Designing a nanobody against an integrase core domain

The target is an integrase core domain-containing protein from Bacilli: MSVLVSDLTYVKVGNRWNYICFLIDLYNREIVGYSIGEKKDAALVQRAFASVKYPLGQVKVFHTNRGSEFKNVGIDELLSKYKIKRSLSQKGDPYDNAVAEATFKILKKVV

The starting nanobody, numbered sequentially rather than by an antibody scheme: EVQLQASGGGLVQAGGSLRLSCAASRSISRLIIMGWYRQAPGKQRELVASIFLDGQTLYPDSVKGRFAISRDNAENTVYLQMNSLKPEDTAVYYCNTITRGGRRFWGQGTQVTVSS

A model of the two together, with the target as the first chain:
């Protein structure tokens, strides 16, 4: 579990949206952590990290988009604690591979 | 690959109860989200209950307090207890899962009909 990819999705529950944060191991394509909440914020992402059952010390890279739920002081401190490098999405980024994109696309369609 | 088998539908009077079952072909400990959706004729499929691996649940207000989702890891089965049923609950009910690999699988539908 060297590279974690993360994004948020939302699920319609009646007339209200809820947000789900997934943490995905890029190379084995498995969801290793998740969180649910009514707010799209740093706390949602922090709870997803807290749900990971595996040692976070083995994570080298955390790859996300530039959303404020990921790019903030709270997440910076968490990544620093575990010596995890931040990687932010851009065109041609190797961590934005088709597998990760397809996984999030499926999760976003119907949850 | 996960196969889901939904059962327990039927005809029931308004105010009555039904319990739907969704049996999984694999241990449900490998399933991150299990849920029940329903689709009435001419309407879009809608979520009626979800249960997550940690036991958290989600319900729309239309069924909250009347429907309860639960799981039995020993039986590899997820249940939907439906109480105080109303004619507007009439639909085909589908169970669904998202696996650790991020893949979604659907069961076949089971018809629930609530007569007035």
């Amino acid at each position: 579990m060297s590279v974690l990819v993360s994004d948020l999705t939302y699920v319609k529950v009646g007339n209200r949206w809820n947000y789900i944060c997934f943490l995905i191991d890029l190379y084995n394509r498995e969801i290793v952590g998740y969180s649910i909440g009514e707010k799209k914020d740093a706390a949602l992402v922090q709870r997803a990290f807290a749900s990971v059952k595996y040692p976070l010390g083995q994570v080298k890279v955390f790859h996300t988009n530039r959303g404020s739920e990921f790019k903030n002081v709270g997440i910076d401190e968490l990544l620093s604690k575990y010596k995890i490098k931040r990687s932010l999405s851009q065109k041609g980024d190797p961590y934005d591979n088709a597998v990760a994109e397809a996984t999030f696309k499926i999760l976003k369609k119907v949850v | 690959e996960v196969q889901l088998q939904a059962s327990g539908g039927g005809l029931v009077q308004a105010g009555g109860s039904l319990r739907l079952s969704c049996a999984a072909s694999r241990s449900i400990s490998r399933l991150i989200i299990m849920g029940w959706y329903r689709q009435a004729p001419g309407k879009q499929r809608e979520l009626v209950a979800s249960i997550f691996l940690d036991g958290q649940t989600l319900y729309p207000d239309s069924v909250k307090g009347r429907f309860a989702i639960s799981r039995d890891n020993a039986e590899n089965t997820v249940y939907l207890q439906m109480n105080s049923l109303k004619p507007e609950d009439t639909a085909v009910y589908y169970c669904n899962t998202i696996t650790r690999g991020g893949r979604r699988f659907w069961g076949q539908g089971t018809q629930v009909t609530v007569s007035s």

All structures and binding effects here are computational predictions, not laboratory measurements.

1. Problem: Is the Leu53→Glu/Arg100→Ser variant predicted to bind the target worse than the starting design? Solution: No, better. In the binder's CDR3, Ser100 keeps arginine's backbone hydrogen bond with target Ile31 and adds a hydrogen bond to neighbouring Glu30, whose carboxylate suits a hydroxyl donor. In CDR2, Glu53 only grazes target Tyr34, losing the backbone hydrogen bond leucine made. The serine looks helpful, but neither change is tested alone. This becomes the running best.

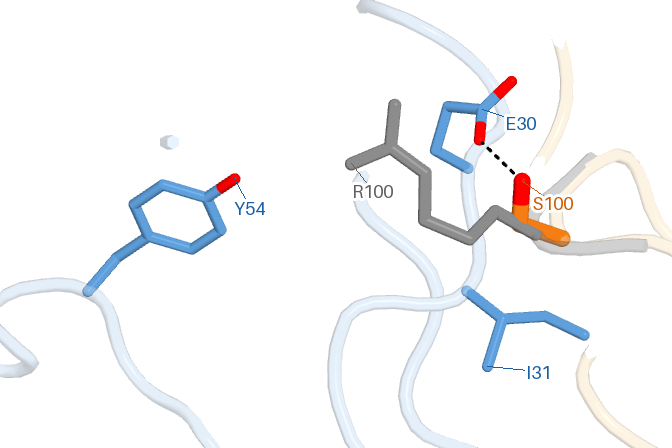
Arg100→Ser near target Glu30, Ile31 and Tyr54, with the old side chain gray, the new one orange and target residues blue. The close-ups each come from a single predicted structure, whose polar contacts are dashed; a bond that most other predictions lack is treated as absent in the text.

2. Problem: True or false: Ser29→Gly/Phe52→Leu/Gly101→Ala would boost predicted affinity. Solution: False; it goes down. In CDR2, Leu52 still rests against target Tyr34 and Ile36 but misses Ile20, which phenylalanine reached, and binder Asp54 loses a hydrogen bond to Tyr34. Positions 29 in CDR1 and 101 in CDR3 hardly engage the target before or after. The weaker CDR2 contacts may be responsible, though the changes cannot be separated.

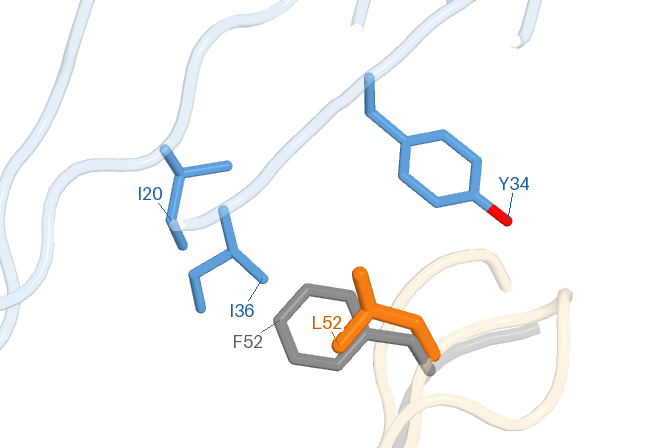
Phe52→Leu beside target Ile20, Tyr34 and Ile36.

3. Problem: Is Phe52→Thr predicted to be better, worse or the same as the running best? Solution: Better. Threonine gives up target Ile20 and Ile36, keeping only Tyr34, and the surrounding contacts rearrange. Binder Asp54 lets go of Tyr34 and Leu58 leaves Ile36, while binder Ile32 and Glu53 gain backbone hydrogen bonds to Tyr34, and Ile32 settles against target Ile31. A compact side chain may let the loops sit more snugly along Tyr34's strand. Thr52 is carried forward.

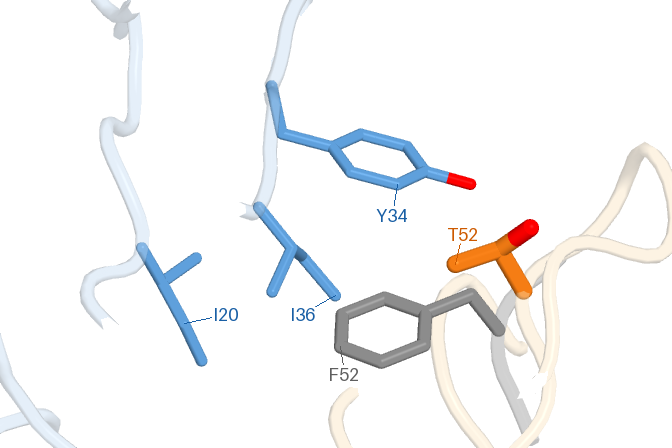
Phe52→Thr with target Ile20, Tyr34 and Ile36.

4. Problem: How would predicted binding shift if the binder took on Ile32→Leu/Gln56→Lys/Gly101→Leu? Solution: It would probably not shift. Leu32 in CDR1 reproduces isoleucine's contacts with target Ile31 and Tyr34. Lys56 in CDR2 lies against target Ile36, which glutamine only brushed. Leu101 meets target Glu30, but binder Ser100 loses its hydrogen bond to that residue, so gains and losses may cancel. The running best stands.

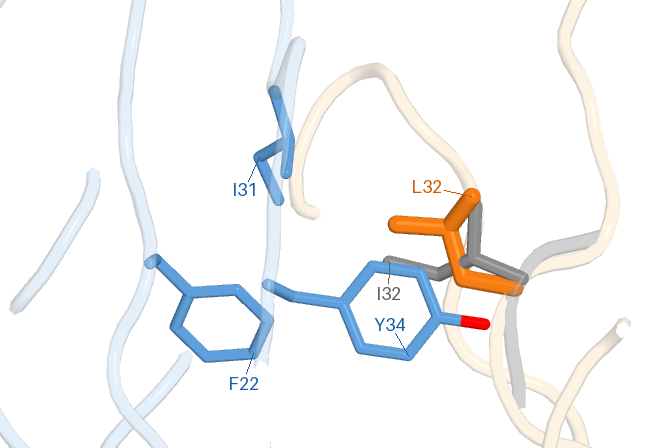
Ile32→Leu among target Phe22, Ile31 and Tyr34.

5. Problem: What happens to predicted binding if we go with just Gln56→Lys/Gly101→Leu? Solution: Nothing really; it is roughly unchanged. Lys56 now hydrogen-bonds to the backbone of target Ile36, but brings its positive charge near target Arg47. Leu101 again leans on Glu30, an unpromising partner for a greasy side chain. The similar outcome with and without Leu32 suggests that this change matters little here. Neither change in this pair is kept.

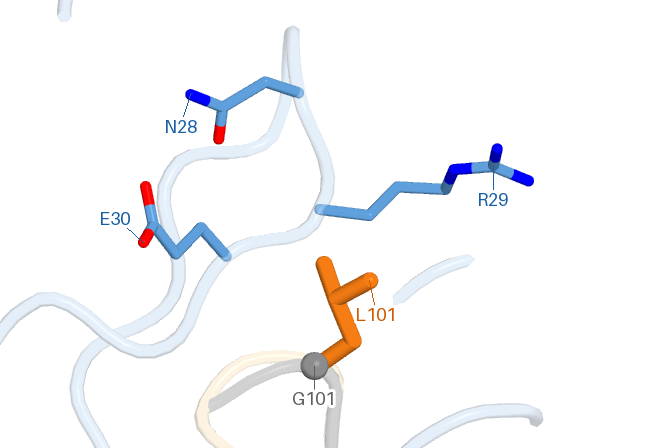
Gly101→Leu beside target Asn28, Arg29 and Glu30.

6. Problem: Is the Ser100→His/Gly102→Thr/Arg104→Ser variant expected to bind worse? Solution: Yes, far worse. All of these changes lie in CDR3. His100 bonds to the backbone of target Ile31 but loses Glu30. Thr102 gains packing against target Ile24, Ile31, Thr103 and Leu107, and Ser104 touches target Val110 as arginine did. Elsewhere, binder Ile32 and Glu53 lose hydrogen bonds to Tyr34. A bulkier loop tip may lever the binder off that strand, at a cost the new packing cannot repay.

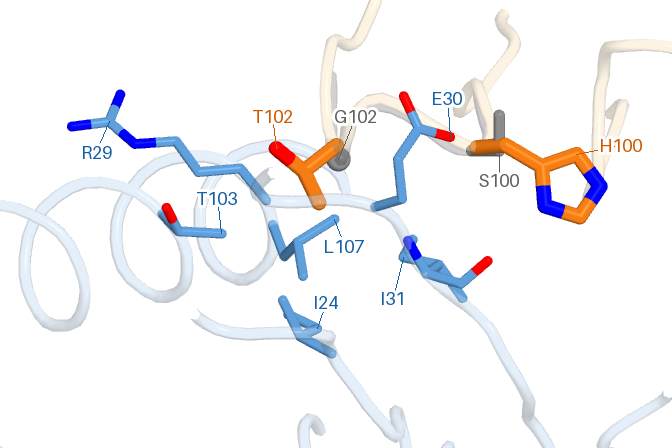
Gly102→Thr and Ser100→His with target Ile24, Arg29, Glu30, Ile31, Thr103 and Leu107.

7. Problem: True or false: Ile32→Leu/Ile33→Leu/Gln56→Lys would raise predicted affinity. Solution: True, it goes up. Leu32 preserves the earlier contacts, while Leu33 in CDR1 reaches target Ile36 as well as Tyr34. Lys56 also lies against Ile36, and binder Leu58 returns there from target Val13, forming a nonpolar cluster. Since Leu32 and Lys56 brought no gain in candidate 4, Leu33 is the likeliest contributor, though it is not tested alone. All three enter the running best.

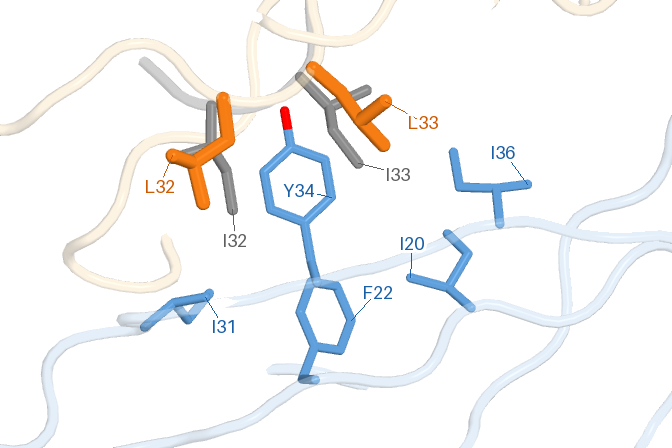
Ile32→Leu and Ile33→Leu with target Ile20, Phe22, Ile31, Tyr34 and Ile36.

8. Problem: Is Thr99→Trp better, worse or the same for predicted binding? Solution: Worse. Either side chain at this CDR3 position merely skims target Ile31, so the damage seems indirect. Binder Ser100 loses its hydrogen bond to Glu30, Leu32 loses its backbone bond to Tyr34, and framework Leu47 leaves target Val13. The large ring may reshape the loop and shift the binder.

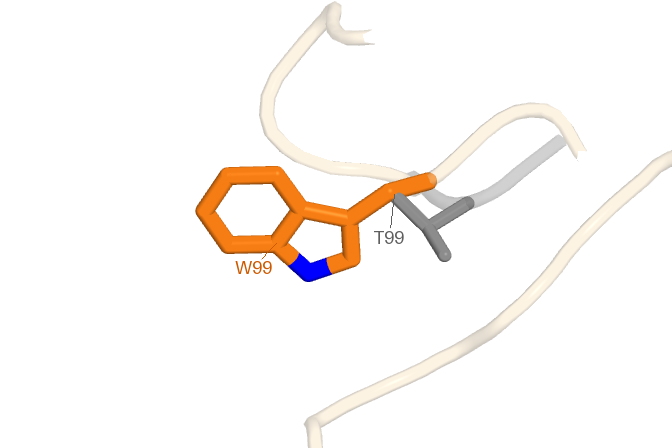
Thr99→Trp, with no target residue close enough to be drawn.

9. Problem: How would predicted binding shift with Leu33→Pro/Thr52→Phe? Solution: It would likely weaken sharply. Leu33 and Thr52 both sat against target Tyr34, and the variant has no reliable docked position from which to read new contacts. Phe52 reverses an earlier gain. Proline, which restricts the backbone and lacks an amide hydrogen, may also distort CDR1 right beside Leu32's bond to Tyr34.

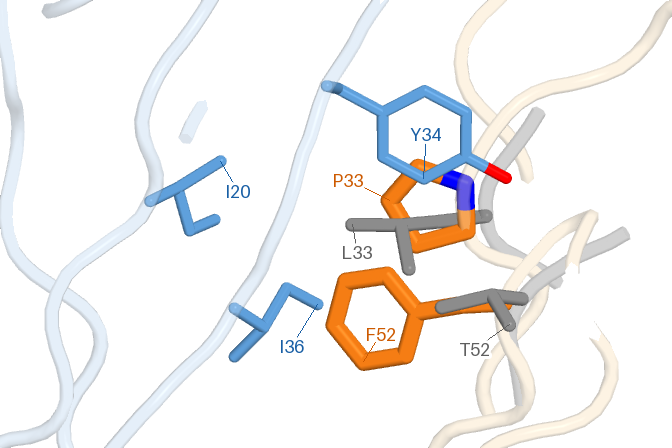
Thr52→Phe and Leu33→Pro laid onto the earlier design's pose, near target Ile20, Tyr34 and Ile36.

10. Problem: What happens to predicted binding with Leu33→Pro/Lys56→Gly/Arg104→Asp? Solution: It gets much weaker, and again the binder cannot be placed with confidence. The changes remove side chains that covered target Tyr34 and Ile36, along with the arginine that rested on Val110 and donated a hydrogen bond to its backbone, which aspartate cannot ordinarily do. Pro33 is shared with the previous candidate, making it a suspect without isolating it.

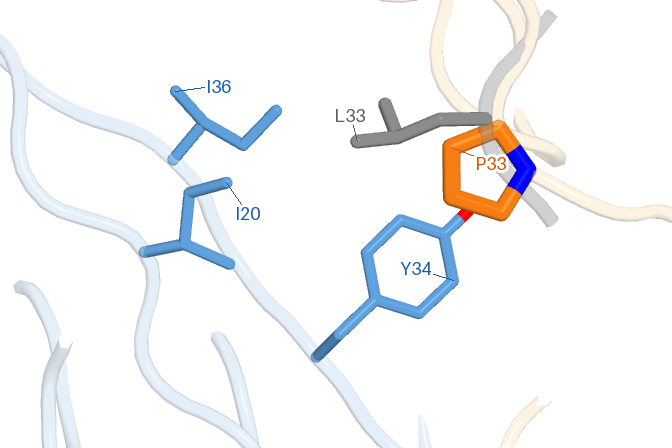
Leu33→Pro laid onto the earlier design's pose, with target Ile20, Tyr34 and Ile36.

11. Problem: Is the Ser100→Trp variant predicted to bind worse? Solution: Yes, by a wide margin. Tryptophan keeps the backbone bond with target Ile31 and adds packing against Ile31 and Tyr34, but gives up the hydrogen bond to Glu30. Binder Leu32 and Glu53 also lose their backbone bonds to Tyr34. The ring appears to crowd the strand that the other loops hold.

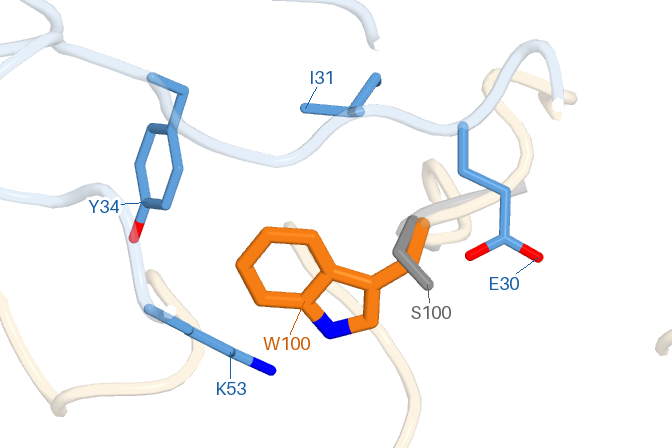
Ser100→Trp among target Glu30, Ile31, Tyr34 and Lys53.

12. Problem: True or false: Leu32→Val/Asp54→Tyr/Ser100→Val would boost predicted affinity. Solution: False; it drops. Val32 retains leucine's contacts, and Tyr54 in CDR2 reaches target Tyr34 and Lys53, where aspartate had no lasting partner. Val100 keeps the backbone bond with Ile31 but, lacking a hydroxyl, can only rest against Glu30. That lost hydrogen bond is a plausible cause, though the other changes may contribute.

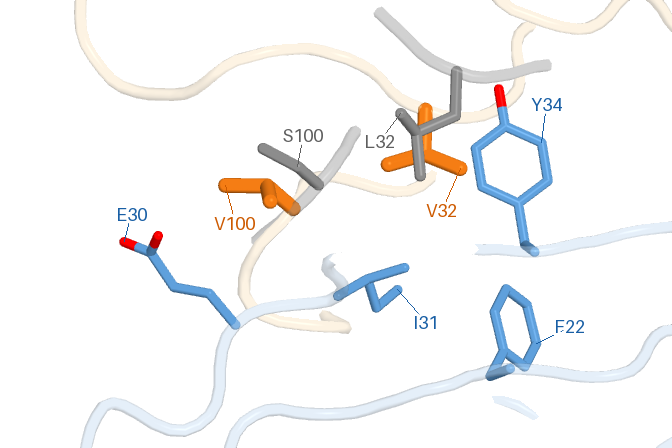
Leu32→Val and Ser100→Val with target Phe22, Glu30, Ile31 and Tyr34.

13. Problem: Is Ser100→Tyr predicted to be better, worse or the same as the running best? Solution: Far worse. Serine's hydrogen bonds with target Glu30 and Ile31 give way to a complex too uncertain to interpret. Tyrosine has a hydroxyl too, but at the far end of a rigid ring. Together with histidine and tryptophan, it suggests that this position accommodates rings poorly.

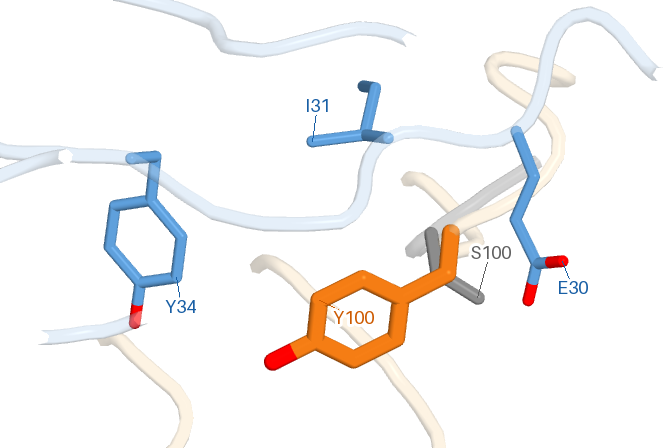
Ser100→Tyr near target Glu30, Ile31 and Tyr34.

14. Problem: How would predicted binding shift if the binder took on Lys56→Gly? Solution: It would likely weaken. Lysine lay against target Ile36, presumably through the nonpolar stem of its side chain, and glycine makes no stable contact. Losing that cover probably explains the decline, though glycine may also loosen CDR2.

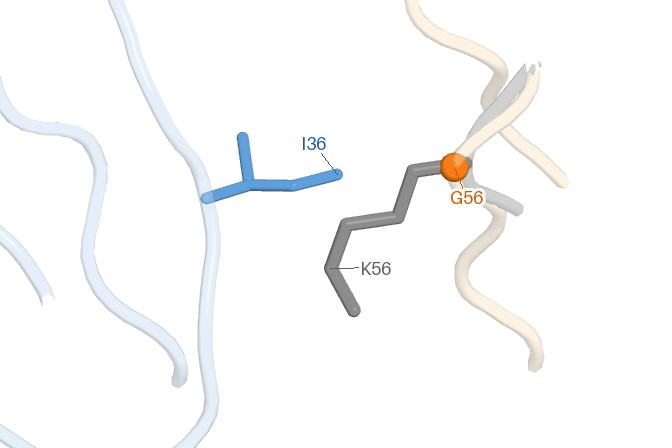
Lys56→Gly beside target Ile36.

15. Problem: What happens to predicted binding if we go with Leu58→Trp? Solution: It gets far weaker. Leucine at this CDR2 position nestles against target Ile36, whereas the tryptophan variant finds no dependable binding arrangement. Both residues are hydrophobic, so size or shape is the likely obstacle, although there are no new contacts to confirm it.

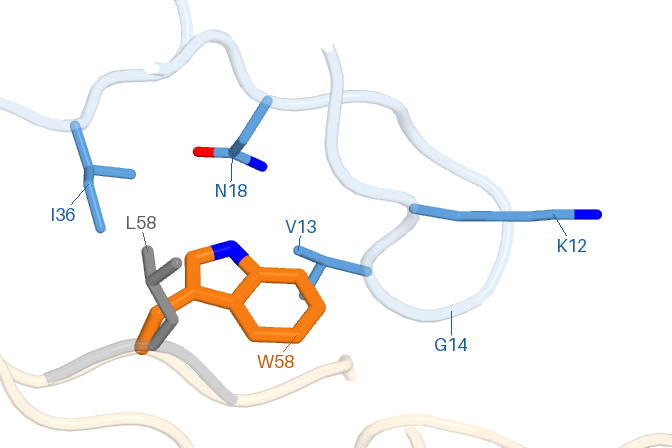
Leu58→Trp laid onto the earlier design's pose, near target Lys12, Val13, Gly14, Asn18 and Ile36.

16. Problem: Is the Leu33→Gln variant expected to bind worse? Solution: Yes, much worse. Glutamine still touches target Tyr34 but loses Ile36, and the hydrogen bonds from binder Leu32 and Glu53 to Tyr34 disappear. Binder Arg30 picks up target Val32, Ser51 and Lys53 without making up the loss. A polar amide seems ill-suited to this nonpolar patch.

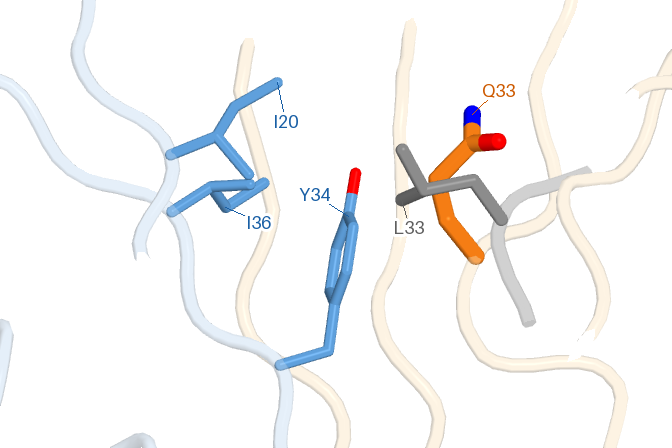
Leu33→Gln with target Ile20, Tyr34 and Ile36.

The overall best is candidate 7, carrying Ile32→Leu/Ile33→Leu/Phe52→Thr/Leu53→Glu/Gln56→Lys/Arg100→Ser. It has a confidently modelled interface and is predicted to bind far better than the starting design.

Its sequence: EVQLQASGGGLVQAGGSLRLSCAASRSISRLLLMGWYRQAPGKQRELVASITEDGKTLYPDSVKGRFAISRDNAENTVYLQMNSLKPEDTAVYYCNTITSGGRRFWGQGTQVTVSS

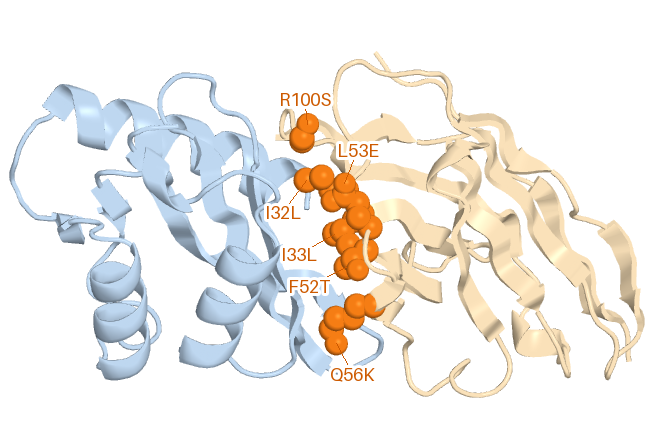
The whole final complex, with the target pale blue, the binder pale orange and side chains that differ from the start as orange spheres.

The predictions favor a binder centred on target Tyr34 and Ile36. Tyr34 takes backbone hydrogen bonds from binder positions 32 and 53, with an aliphatic side chain at 32 and a compact threonine at 52. Ile36 is best covered by leucines at binder positions 33 and 58 and a long side chain such as lysine at 56.

At binder position 100, they favor a small hydrogen-bond donor that reaches target Glu30 while its backbone pairs with Ile31. Around the edge, the best model has binder Arg104 on target Val110, binder Leu47 and Pro60 on target Val13, and a salt bridge from binder Asp61 to target Arg16, though no change tests these individually.

The predictions disfavor aromatic rings at binder positions 52, 58, 99 and 100, glutamine and probably proline at 33, and glycine at 56. Above all, they discourage adding contact area at the expense of the hydrogen bonds to target Tyr34 and Glu30.